Substitutions in a minibinder against an archaeal SprT-like protein

The starting design was an 89-residue minibinder that rested its second and third helices against the target, an archaeal SprT-like domain-containing protein. All structures and binding effects here were predicted by computation, not measured.

Target sequence: MEQKLQEIFNHYNKKYRLNLKLILNPFTKIGGGAYFTGMTKTITIHLQRLLTYYHNSPTFRKRIGKIDVNILPIFALLHEFKHAIERCKDADEYDYKYFSFTGNYHKNPAELEADAFARKELNKWI

Starting design: KEVDFDEYFSRAAEEAGLDEDEKEEFMNYAAVFIKMITVAFSDPGLSDDEKEAAYHYYARVVGTRIKNEKIRELFLKVLDEILKELKSQ

On binder helix 2, V32, K35, M36 and V39 gathered around target F99, with K35 also hydrogen bonding to the backbone of target F99 and F101. In the following loop, D43 bonded to target T37 and P44 touched target T28. On helix 3, Y57 lay against target M39 and hydrogen bonded to target R87, D92 and D95, while R60 and R65 formed salt bridges with target D92 and E93. Each mutant was made from, and compared with, the best design so far, called the working design.

Where A to E at position 53, R to I at 60 and R to N at 65 were made, predicted affinity fell sharply. The mutant could not be placed reliably on the target. Both salt bridges were necessarily gone, and the new glutamate may have added repulsion near an acidic surface.

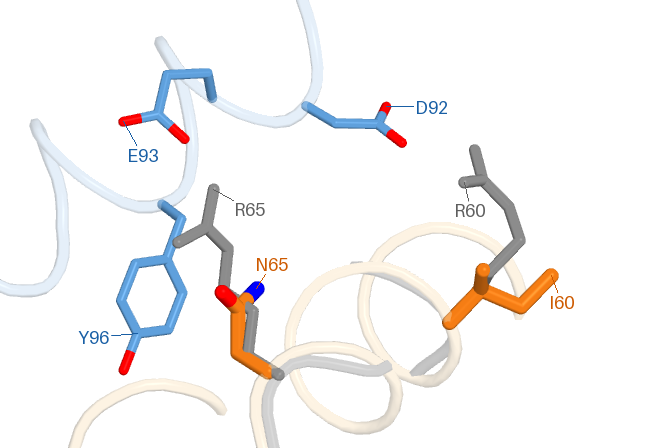
R to N at 65 and R to I at 60, overlaid on the earlier pose near target D92, E93 and Y96, with old side chains gray, new ones orange and target residues blue. Only one of the repeated predictions is pictured each time, with dashes for its possible hydrogen bonds; a bond that most other predictions lack is treated as absent in the text.

Substituting V to L at position 39, L to N at 46 and Y to F at 57 severely compromised predicted affinity. No dependable complex emerged. Phenylalanine keeps the ring of binder Y57 but lacks its hydroxyl, so lost hydrogen bonding was one plausible cause.

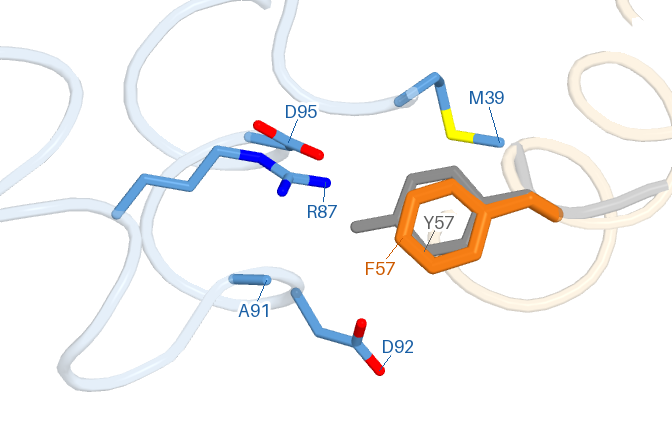
Y to F at 57, overlaid on the earlier pose near target M39, R87, D92 and D95.

Under D to I at position 43, A to E at 53 and Y to N at 57, predicted affinity went down. Binder I43 traded a hydrogen bond to target T37 for nonpolar contact with target T37 and M39, and binder L46 also reached that methionine. However, binder P44 left target T28, E53 found no lasting partner, and N57 only grazed target D92. The new contacts apparently could not replace the tyrosine's network.

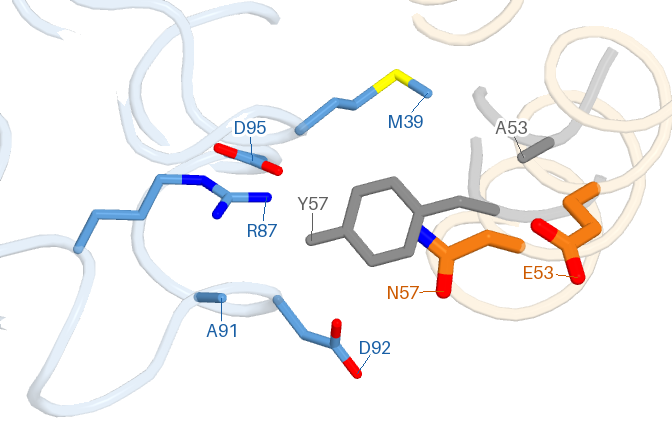
Y to N at 57 and A to E at 53, with target M39, R87, D92 and D95.

With K to V at position 35, Y to F at 57 and V to Q at 61, modelled affinity dropped steeply. The binding mode became uncertain. Besides removing hydrogen bond donors from both helices, the set put a polar amide where binder V61 had fitted against target D92 and Y96.

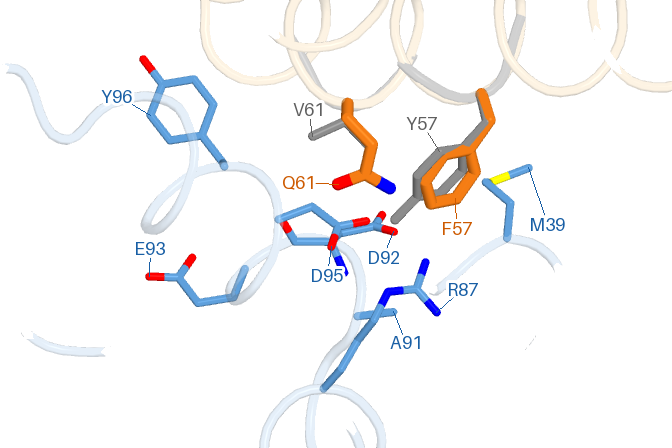
Y to F at 57 and V to Q at 61, overlaid on the earlier pose near target R87, D92, D95 and Y96.

The combination of K to Y at position 35, V to W at 39 and P to E at 44 greatly weakened predicted binding. No trustworthy placement was found. Two large rings may have crowded target F99, which had been flanked by a flexible lysine and a small valine.

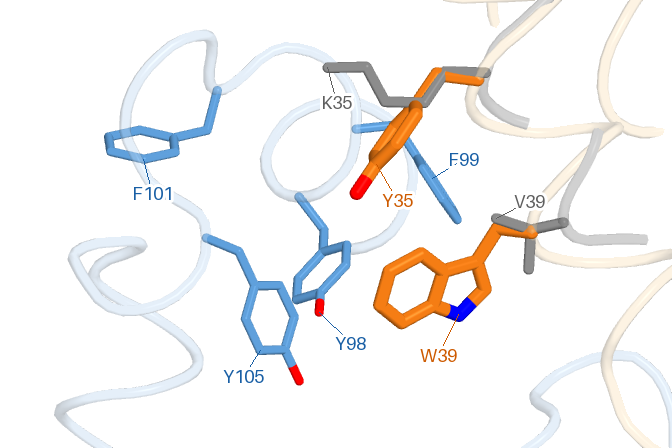
K to Y at 35 and V to W at 39, overlaid on the earlier pose near target Y98, F99 and F101.

Under V to A at position 32, E to D at 50 and R to L at 60, expected affinity went far down. The complex was poorly defined. Alanine probably covered less of target Y96, F99 and S100 than valine had, and leucine could not pair with the charge of target D92.

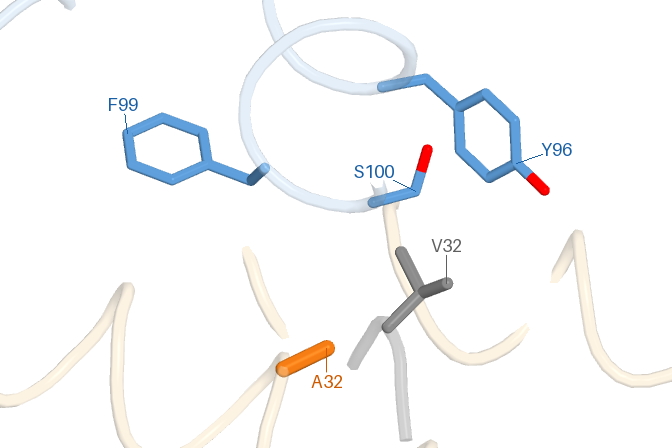
V to A at 32, with target Y96, F99 and S100.

Where F to P at position 5, S to G at 42 and R to Q at 65 were made, predicted affinity plunged. The mutant had no clear seat on the target. Neutral glutamine gave up the salt bridge to target E93. Binder positions 5 and 42 had made no lasting target contact, but proline and glycine could have destabilized their helices.

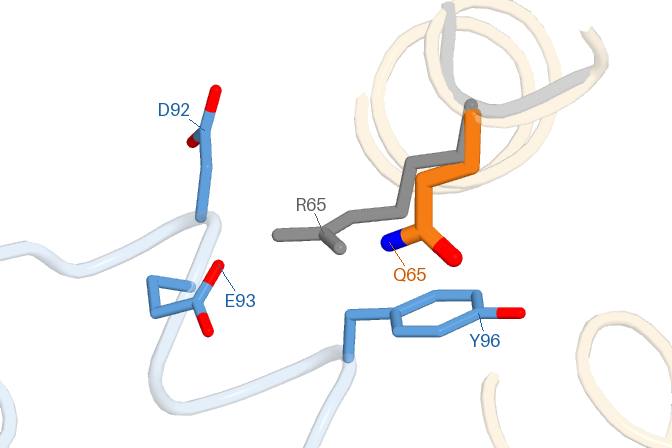
R to Q at 65, overlaid on the earlier pose near target D92, E93 and Y96.

Substituting K to L at position 35, Y to V at 58 and V to S at 62 badly compromised modelled affinity. The docking was unreliable. Leucine cannot donate the lysine's hydrogen bonds, and the smaller residues at binder positions 58 and 62 probably offered less surface to target D95 and Y96.

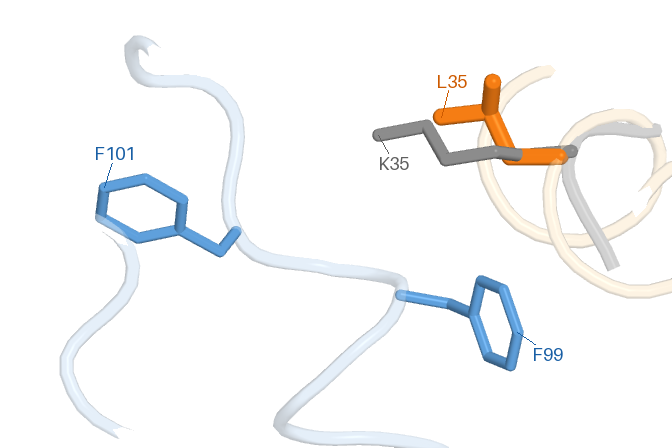
K to L at 35, overlaid on the earlier pose near target F99 and F101.

Under P to N at position 44, A to V at 53 and A to K at 54, predicted affinity declined steeply. No convincing arrangement emerged. Both binder alanines had been near target M39, so larger side chains may have held helix 3 away, while the loop lost the proline that had met target T28.

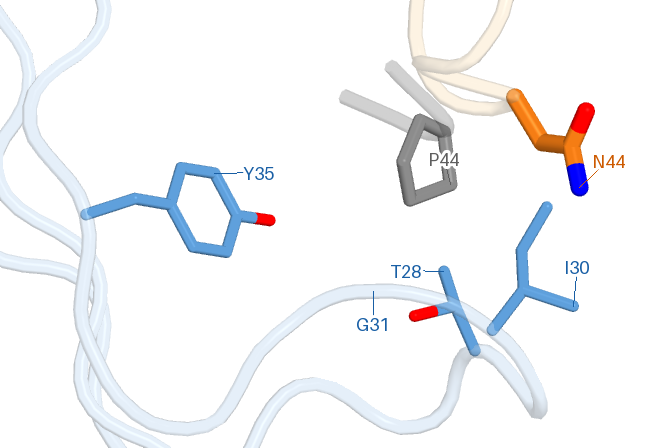
P to N at 44, overlaid on the earlier pose near target T28, I30 and G31.

With K to Y at position 35, P to V at 44 and V to I at 61, computed affinity fell a long way. The binder's placement was in doubt. The isoleucine was a modest enlargement, but tyrosine may have been too rigid to reproduce the lysine's bonds to the target backbone.

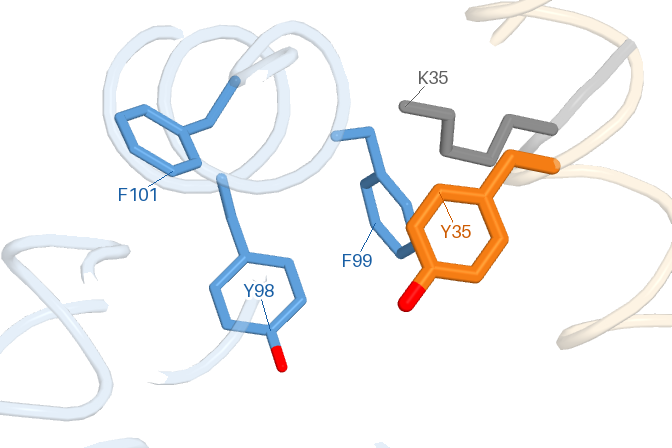
K to Y at 35, with target Y98, F99 and F101.

The set of V to K at position 32, E to Y at 50 and V to T at 61 cut predicted affinity heavily. No reliable interface formed. Both binder valines had rested on target Y96, and a long, charged lysine probably fitted poorly in the space at position 32.

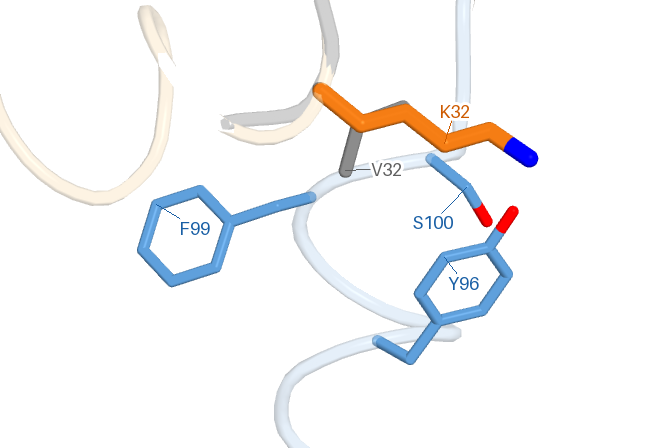
V to K at 32, overlaid on the earlier pose near target Y96, F99 and S100.

Under K to M at position 35, V to A at 39 and Y to F at 57, expected affinity went down sharply. The complex was again unresolved. Methionine and phenylalanine roughly preserve shape while dropping the amine and hydroxyl, which suggested that shape alone was not enough.

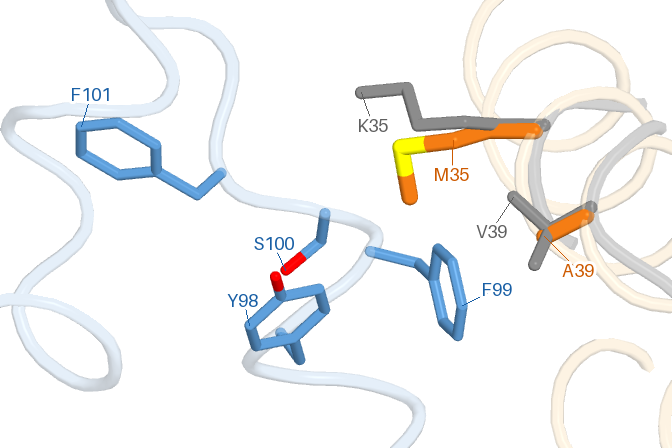
K to M at 35 and V to A at 39, overlaid on the earlier pose near target F99 and F101.

Where Y to F at position 29, R to K at 65 and I to L at 82 were made, predicted affinity climbed. Binder K65 kept the salt bridge to target E93 and the contact with target Y96, as suits a positive charge on a long chain. Binder F29 brushed target Y96 as the tyrosine had, L82 stayed off the interface, and M36 lost touch with target Y96. These contacts did not explain the gain. This mutant became the working design.

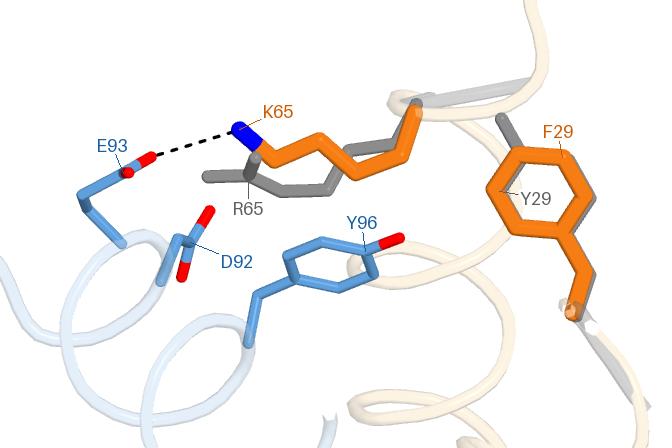
R to K at 65 and Y to F at 29, with target D92, E93 and Y96.

Substituting V to H at position 32, P to R at 44 and A to D at 54 strongly compromised predicted affinity. The mutant could not be positioned with confidence. Histidine may have been too bulky between target Y96 and F99, and aspartate put a charge where alanine had met the nonpolar target M39.

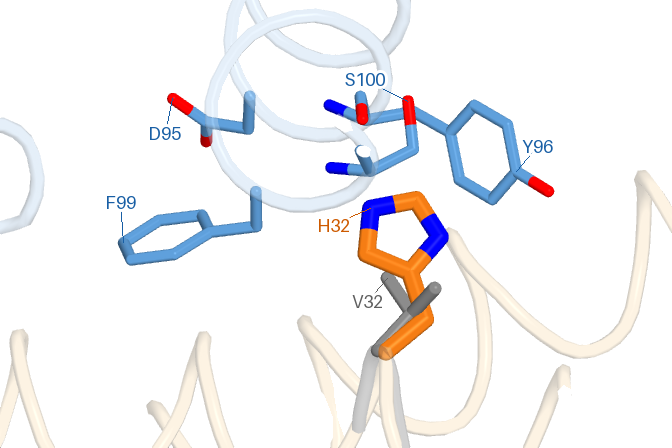
V to H at 32, overlaid on the earlier pose near target Y96, F99 and S100.

Under V to T at position 32, D to L at 43 and K to L at 65, modelled affinity went far down. No credible binding mode remained. Threonine is close to valine in shape, whereas the leucines could supply neither the hydrogen bond to target T37 nor the salt bridge to target E93.

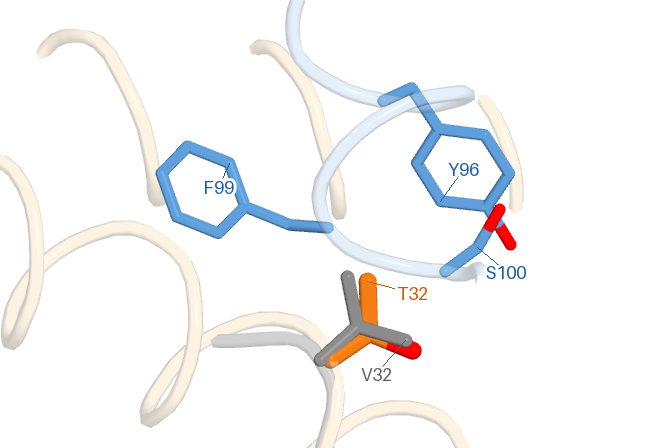
V to T at 32, overlaid on the earlier pose near target Y96, F99 and S100.

With V to A at position 39, P to D at 44 and E to A at 50, predicted affinity dropped markedly. Binder A39 still touched target F99, but D44 met target I30 instead of T28, binder L46 lost a contact with target T37, and A50 no longer grazed target T40. Replacing the rigid proline may have unsettled the loop.

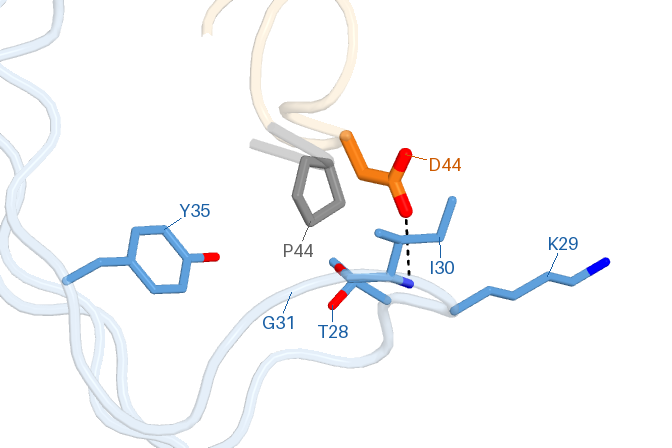
P to D at 44, with target T28, I30 and G31.

The combination of N to R at position 28, V to T at 32 and V to S at 39 boosted predicted affinity. Binder T32 kept valine's contacts with target Y96, F99 and S100, S39 still touched target F99, and R28, like the asparagine, had no lasting partner. The contacts left the gain unexplained, though they suggested that compact polar residues fitted here, and that threonine had not by itself caused the earlier loss. This mutant became the working design.

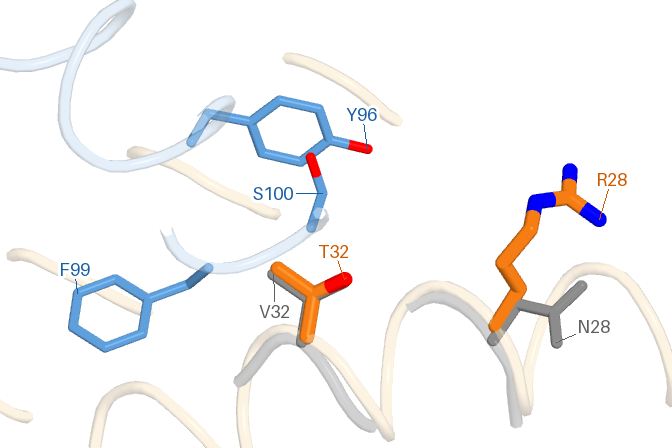
V to T at 32 and N to R at 28, with target Y96, F99 and S100.

Under K to T at position 35, E to D at 50 and A to V at 54, expected affinity went down steeply. The placement became unreliable. Threonine was probably too short to lie along target F99 and bond to the backbone of target F101, and valine may have crowded target M39.

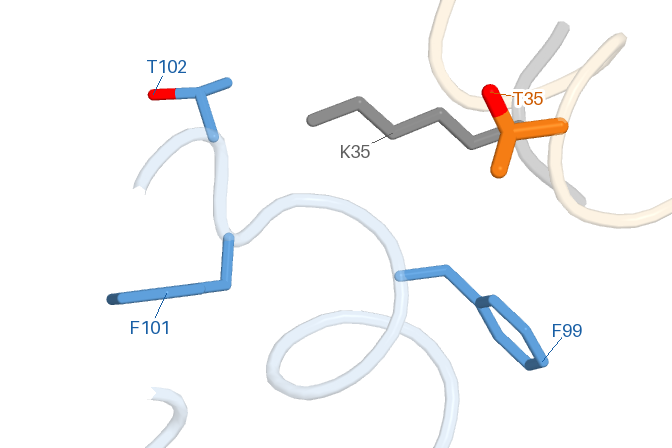
K to T at 35, with target F99, F101 and T102.

The best design overall carried N to R at position 28, Y to F at 29, V to T at 32, V to S at 39, R to K at 65 and I to L at 82. It had a confidently modelled interface and was predicted to bind far better than the start.

Final design: KEVDFDEYFSRAAEEAGLDEDEKEEFMRFAATFIKMITSAFSDPGLSDDEKEAAYHYYARVVGTKIKNEKIRELFLKVLDELLKELKSQ

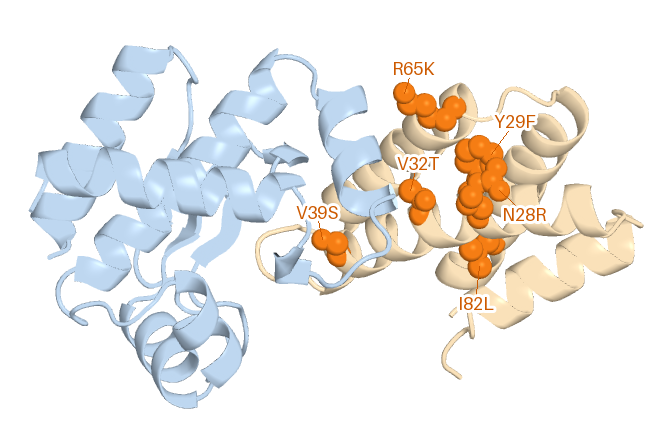
The final complex, with the target pale blue, the binder pale orange and the side chains that differ from the start as orange spheres.

Since substitutions always came in threes, the preferences at single positions remained inferences. Against the target's acidic face, the predictions favored binder Y57 for its hydrogen bonds to target R87, D92 and D95, R60 opposite target D92, and a long positive side chain at 65 opposite target E93. Around target Y96 and F99, they favored binder K35 reaching the target backbone, valine or threonine at 32, valine or serine at 39, and valine at 61. They also favored keeping binder A54 against target M39, and D43 and P44 in the loop. They disfavored sets that removed these charges and hydrogen bond donors, replaced the loop proline, or put larger side chains at binder positions 32, 39 or 54.